# A minibinder for a DUF3052 domain-containing protein

The target is a DUF3052 domain-containing protein from a Candidatus Saccharibacteria bacterium, and the sequence shown may be just one domain of it.

Target sequence: MARYSDKSLVNKLGLKTDMTSMFLHAPDEYYEALGIPVQLSDVKQYEFMHAFFTDKSRMAKEAPILVRNLADKGMLWISWPKKSAQKIVPSDITEQDLRDIFLPLGVVDIKVCAVTDVWSGLKFTWRKK

Starting binder, 73 residues: MSEIEEIAEAALKHHSRSEVFTALFLIRNILEDPAVARAISDEEREIIRELIELAKELGLEDEYSRVADRLDQ

In silico complex, binder last:
């Protein structure tokens, strides 16, 4: 029996086709699950960003760049491998590592979800006053 | 090996649109500081040019334009 989700990934993530969007290090399975053509935007501020990491050190280096390019009301999704998938996609990242790295940059986590069978996602937005 | 060289070499090995796009995005952000852009080495400049040629082959002309601008000053 084929298994599928009733709820589209685009709806879970809040991605709309009219958003300026950036996808970094995204695996092929993510693009397949989105079910829409990827359009790469060259703008300074993004309304939607989704980055995938397996290496904590790389995530820490790139996080300031990602946040610096996040629009005022933008959504920043960060994904890392689920613990159940780490035999397939090895990683040294935990959910707390995301908070430790990103919260000091002025964003806050507001939502967690499964992005695919392999990848978890944590949604950040700019911290409000 | 420098940060720019590491980023570019990873993308050049895999030849995927997403990896080349990510490399261009990251290098663009590194080069936004004019002092950094003026101080890049000949080696860094050469590997960025290689990455730009790959981007052309992959249809990423818009994405690399800002990187090319930073190289030319």
């Amino acid at each position: 029996m084929a298994r599928y989700s009733d709820k589209s990934l685009v709806n879970k993530l809040g991605l709309k086709t009219d958003m300026t969007s950036m996808f970094l290090h995204a695996p092929d399975e993510y693009y397949e699950a989105l079910g829409i053509p990827v359009q790469l935007s060259d703008v300074k501020q993004y309304e939607f960003m989704h980055a995938f990491f397996t290496d904590k050190s790389r995530m820490a280096k790139e996080a300031p760049i990602l946040v610096r390019n996040l629009a005022d009301k933008g959504m920043l999704w960060i994904s890392w491998p689920k613990k159940s998938a780490q035999k397939i996609v090895p990683s040294d990242i935990t959910e707390q590592d995301l908070r430790d790295i990103f919260l000091p940059l002025g964003v806050v986590d507001i939502k967690v979800c499964a992005v695919t069978d392999v990848w978890s996602g944590l949604k950040f937005t700019w911290r409000k006053k | 090996m420098s940060e720019i060289e590491e980023i570019a070499e990873a993308a050049l090995k895999h030849h995927s649109r997403s990896e080349v796009f990510t490399a261009l995005f990251l290098i663009r952000n590194i080069l936004e500081d004019p002092a950094v852009a003026r101080a890049i080495s000949d080696e860094e400049r050469e590997i960025i040019r290689e990455l730009i040629e790959l981007a052309k082959e992959l249809g990423l002309e818009d994405e690399y334009s800002r990187v090319a601008d930073r190289l030319d000053q």

The target's site combines nonpolar strand residues (M22, L24, M49), a loop carrying L40, S41 and D42, and a helical face with K61, E62, I65 and N69. The binder meets it mainly through helix 2.

All structures and outcomes here come from computational predictions of the interface, not from measurements. Each variant is built on and compared with the parent sequence, the best design so far. Edits always name binder residues.

## F21->H/L26->G

Binder F21 rests on target M22, L40 and S41, and binder L26 on target E62 and I65. Predicted affinity is far lower than the parent's, and no reliable binding arrangement emerges. Glycine removes a nonpolar side chain and may loosen the helix, but the two edits cannot be separated.

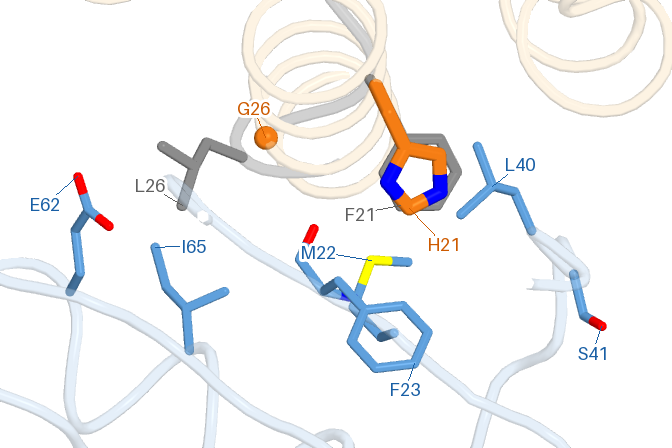
F21->H/L26->G near target M22, L40, S41, E62 and I65, with old side chains gray, new ones orange and target residues blue. Each close-up shows one of several predicted models, with close polar atoms joined by dashes; a bond that most other predictions lack is treated as absent in the text.

## E3->Y/F21->M/L26->K/R28->H

Besides F21 and L26, this changes E3, which grazes target K61, and R28, which pairs with target D42 and hydrogen-bonds to the V43 backbone. The variant's modelled binding falls far short of the parent's. Its placement is uncertain, so contacts offer no explanation, though a lysine may sit poorly against target I65.

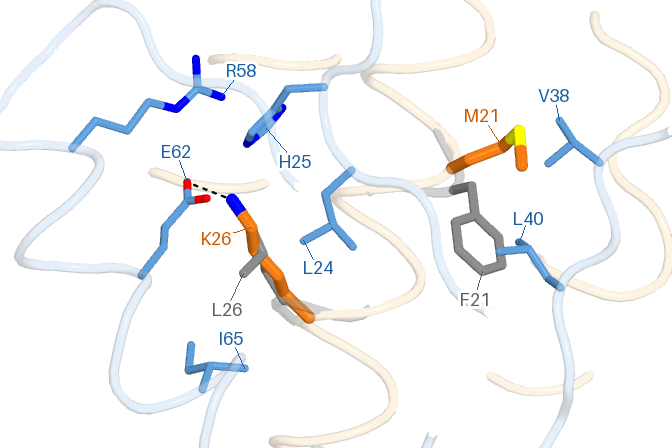
L26->K and F21->M near target L24, L40, E62 and I65.

## F21->Y/F25->L/N29->E/R66->T

Along with F21, three contact residues change: F25 lies against target M22, L24, Y46, I65 and N69, N29 hydrogen-bonds to target N69, and R66 forms a salt bridge with target D42. Predicted affinity is greatly diminished. The model cannot dock this binder with confidence, perhaps because central packing and polar anchors change together.

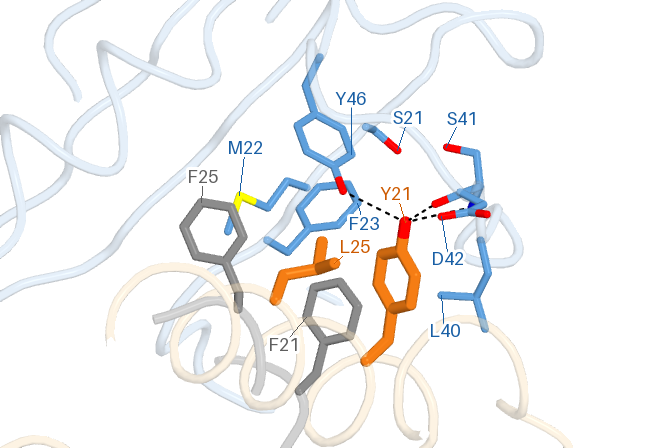
F21->Y and F25->L near target M22, L40, S41, D42 and Y46.

## E3->L

Binder E3, in helix 1, only brushes target K61. Computed recognition of the target is far better in this variant, which becomes the parent sequence. L3 lies against K61, and binder I30 gains contact with target I65. The lysine's hydrocarbon stem probably suits a nonpolar partner better than a loosely placed acid.

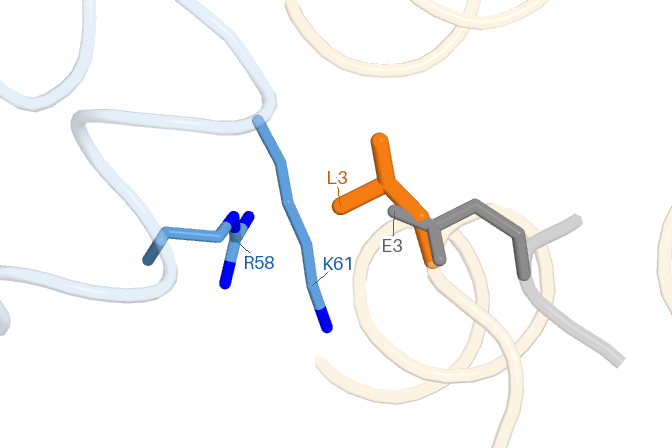
E3->L beside target R58 and K61.

## F21->I

In the parent, F21 covers target M22, L40, S41 and D42. Given isoleucine, the binder is expected to bind about as well, and the parent stays. I21 contacts target V38, Q39 and L40, binder R17 and S18 gain contacts, and binder R28 loses its salt bridge to D42. These changes apparently balance, so an aromatic ring seems optional here.

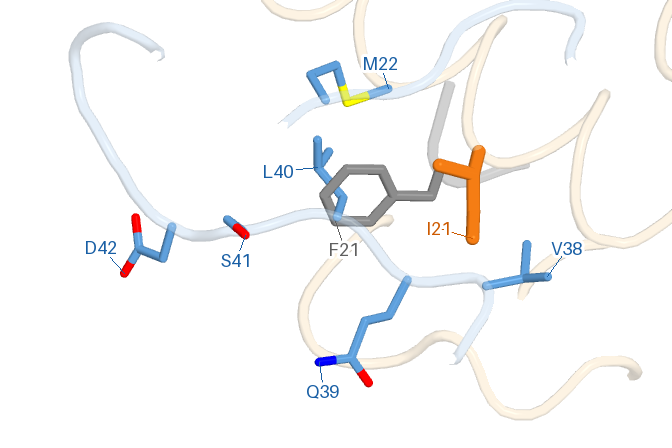
F21->I among target M22, V38, Q39, L40, S41 and D42.

## R17->Q/F21->Y/R28->K/I30->F

Binder R17 skims target L40, F21 covers M22 and the loop, R28 pairs with D42, and I30 touches I65. The prediction is far worse than for the parent. Yet K28 keeps the salt bridge, Q17 and F30 meet the same partners, and Y21 adds hydrogen bonds to target Y46 and the S41 backbone. The contacts do not explain the loss.

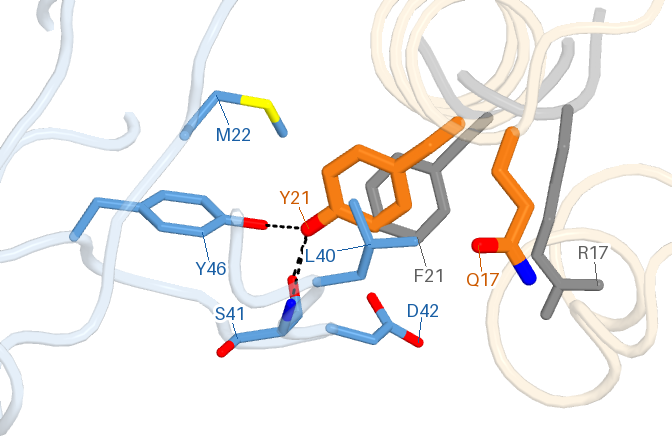
F21->Y and R17->Q near target M22, L40, S41 and Y46.

## E6->Q/T22->G/L58->K/D62->K

Binder E6 lightly touches target R58 and K61, and T22 sits on target L24. Binder L58 and D62 have no lasting target contact. Predicted affinity is higher, and all four edits carry forward.

G22 makes only slight contact, while binder F25 now reaches target M49 and S18 hydrogen-bonds to target Y31. Removing the threonine may let helix 2 settle closer, and K62 puts a positive charge near target D42. No edit can be credited alone.

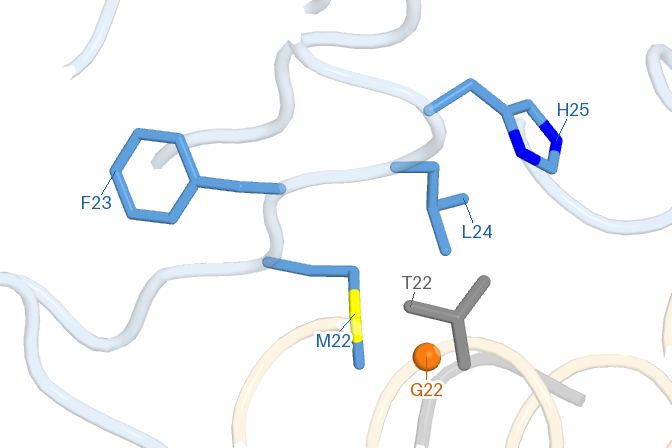
T22->G beside target M22, F23, L24 and H25.

## S18->Q/F21->H

Binder S18 hydrogen-bonds to target Y31, and F21 lies on M22 and the L40–D42 loop. The variant outperforms the parent in modelled binding and replaces it.

Q18 spans target Y31 and L40, while H21 keeps contact with M22 and L40 and hydrogen-bonds to the S41 backbone. The pair seems suited to a surface that mixes nonpolar side chains with exposed backbone. Histidine is thus acceptable here, which casts suspicion on L26->G in the first variant, although the background differs.

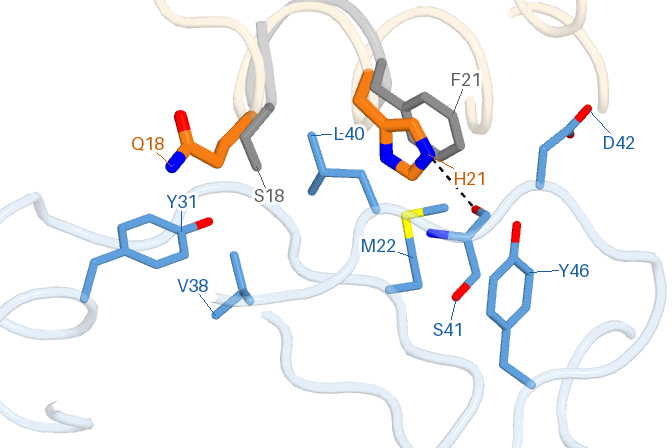
F21->H and S18->Q near target M22, Y31, L40 and S41.

## H14->K/E63->A

Binder H14 hydrogen-bonds to target D28, and E63 lies against target D42 despite their like charges. Computed affinity drops sharply from the parent's. Neither new residue holds a target contact and the binder shifts, losing the L3 contact with K61, the Q18 contact with L40 and the H21 bond to S41. Removing an apparent charge clash does not guarantee a gain.

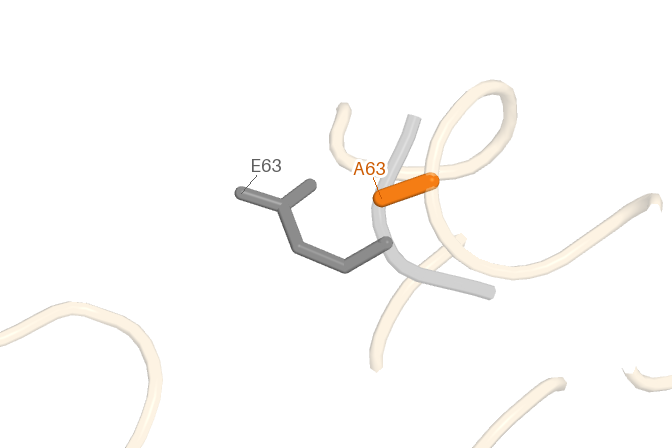
E63->A, with the old binder laid onto the new pose and no target residue close enough to draw.

## H14->K

This variant changes only H14, the hydrogen-bond partner of target D28. Predicted recognition is intact, and the parent stays. K14 merely grazes target A26 and D28, so the bond appears dispensable. The preceding loss therefore points to E63->A, alone or in combination with H14->K.

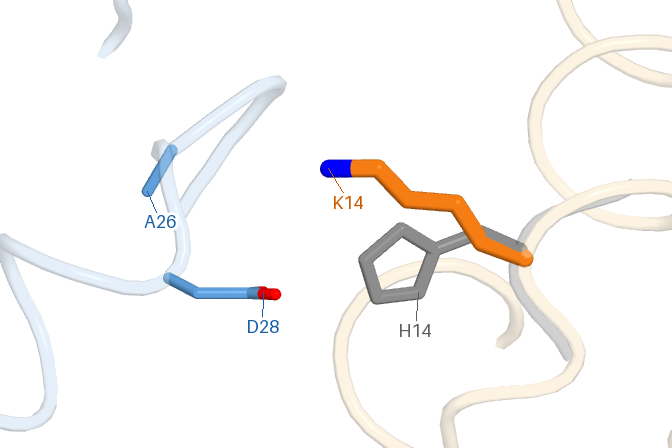
H14->K beside target A26 and D28.

## Q6->R/G22->W/F25->W/L26->M

Binder Q6 brushes target R58, and G22 brushes the M22–L24 strand. F25 fills the middle of the site, and L26 contacts target L24, E62 and I65. With these edits, the binder is expected to bind far worse.

Both tryptophans pack widely and form hydrogen bonds, M26 keeps its partners, and R6 pairs with target D55 but approaches the positive R58. However, W25 misses target L24 and M49, and binder H21 leaves M22. Two large rings may crowd helix 2 out of place.

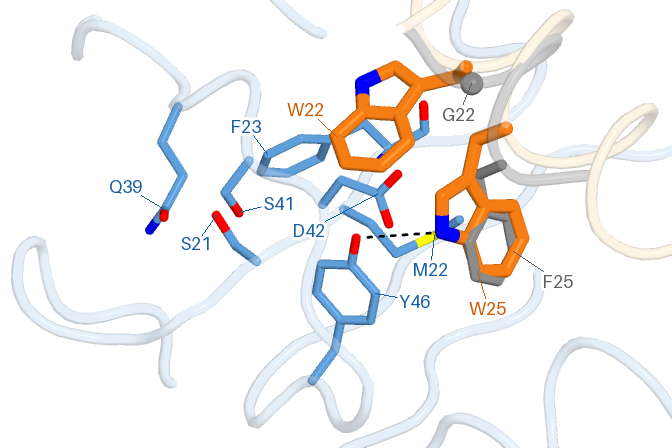
F25->W and G22->W near target S21, M22, F23 and Y46.

## Q6->R/H21->F/L26->Y/K62->Y

Binder Q6 and K62 make glancing contact with target R58 and D42, respectively. H21 bonds to the S41 backbone, and L26 sits on L24, E62 and I65. Against the parent, the computed result is far worse.

Y26 hydrogen-bonds to target E62 and Y62 lies on D42, but F21 lacks the backbone bond, and R6 pairs with D55 while nearing K61. Binder L3, F25 and R66 lose packing against K61, M49 and D42, respectively, suggesting that the added bulk disturbs the fit.

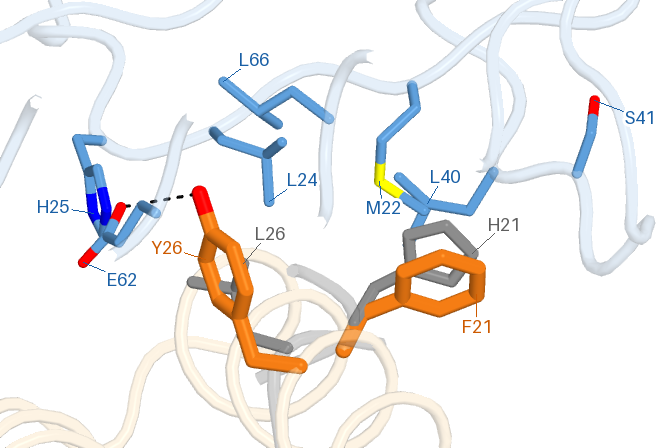
L26->Y and H21->F near target M22, L24, L40, E62 and L66.

## L3->E/Q18->S/E19->R/H21->F

Binder L3 rests on target K61, Q18 on Y31 and L40, and H21 on M22 and the loop. E19 just reaches target H25 and A26. Predicted affinity is much lower than the parent's.

R19 gains a salt bridge to target D28, but E3 sits near the like-charged E62, and binder F25 loses M49. Three of these edits undo earlier accepted changes, which probably outweighs the new bridge.

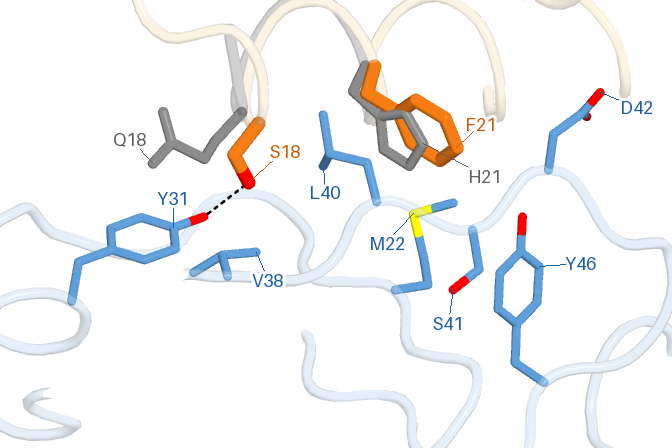
H21->F and Q18->S near target M22, Y31, L40 and S41.

## I7->T

Binder I7 has marginal contact with target R58 and E62. The variant's modelled binding parallels the parent's, and the edit is not kept. T7 hydrogen-bonds to R58, while binder L3 moves from K61 to E62. A bond at this edge may add little because it competes with water.

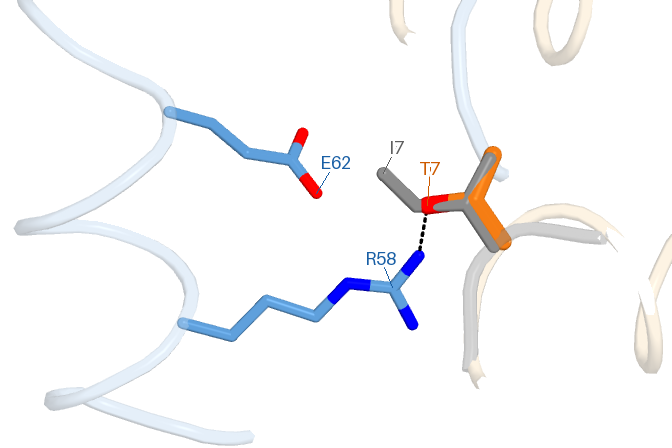
I7->T beside target R58 and E62.

## H14->R/Q18->W/H21->L/G22->E

Binder H14 bonds to target D28, Q18 spans Y31 and L40, H21 holds M22 and the loop, and G22 skims the strand. Predicted affinity is heavily reduced.

R14 has no stable partner, W18 moves to target V38 and Q39, and L21 retains only L40. E22 hydrogen-bonds to target Y31 and the H25 backbone, but binder F25 loses M49. Filling position 22 may again hold the helix away, though the other edits could contribute.

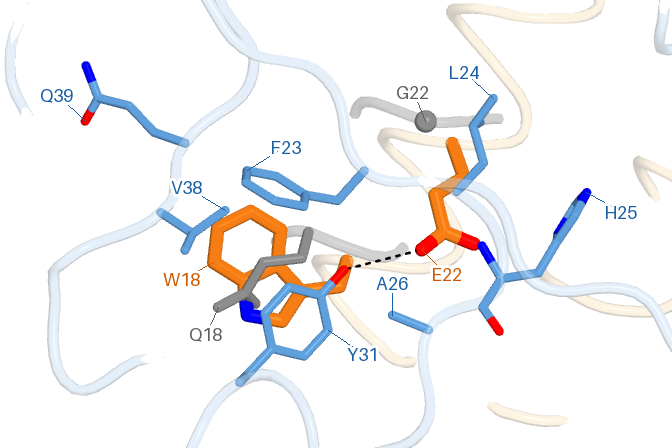
Q18->W and G22->E near target L24, H25, Y31, V38 and Q39.

## R66->M

Binder R66 lies against target D42 and forms a salt bridge with it. Computed recognition is poorer than the parent's. M66 hardly reaches D42, and binder Q18 loses L40. Methionine offers length without charge, so the salt bridge likely helps secure this loop.

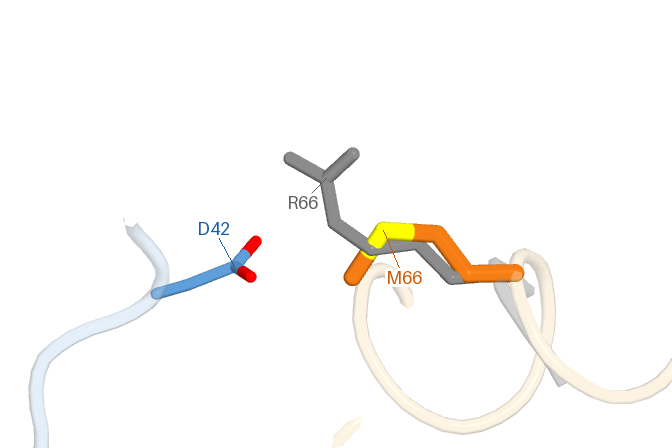
R66->M beside target D42.

## The best design

The best design is the S18->Q/F21->H variant, carrying E3->L/E6->Q/S18->Q/F21->H/T22->G/L58->K/D62->K relative to the start. Its interface is modelled with confidence, and its predicted binding is far better than the starting binder's.

Final sequence: MSLIEQIAEAALKHHSRQEVHGALFLIRNILEDPAVARAISDEEREIIRELIELAKEKGLEKEYSRVADRLDQ

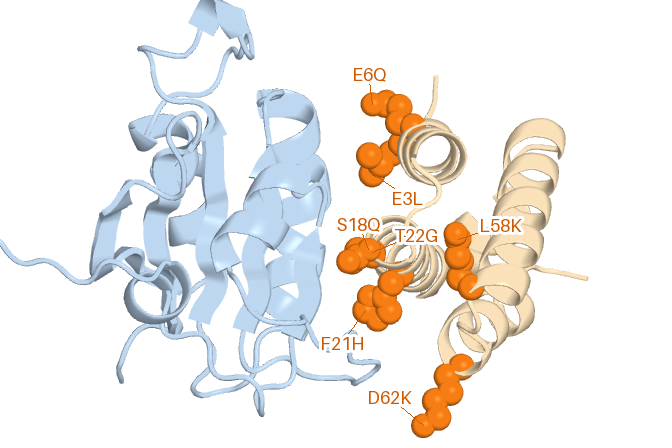
The final complex, with the target pale blue, the binder pale orange and side chains that differ from the start as orange spheres.

## What the target wants

The predictions favor a nonpolar center on binder helix 2, with F25, L26 and I30 covering target M22, L24, M49 and I65. Beside it, binder N29 hydrogen-bonds to target N69, and E32 pairs with R68. Glycine at 22 and the polar Q18 and H21 appear to fit the neighboring strand and loop. These preferences rest on retained contacts and combined edits.

Single edits give firmer evidence for leucine over glutamate at binder position 3, against target K61, and for a positive arginine at 66, against D42. Positions 7 and 14 tolerate the substitutions tried alone, and 21 accepts isoleucine.

The predictions argue against removing binder E63 merely for its charge, and against variants that crowd positions 22, 25 and 26 or replace L26 with glycine or lysine. Extra hydrogen bonds and salt bridges do not seem to repay a disturbed central fit.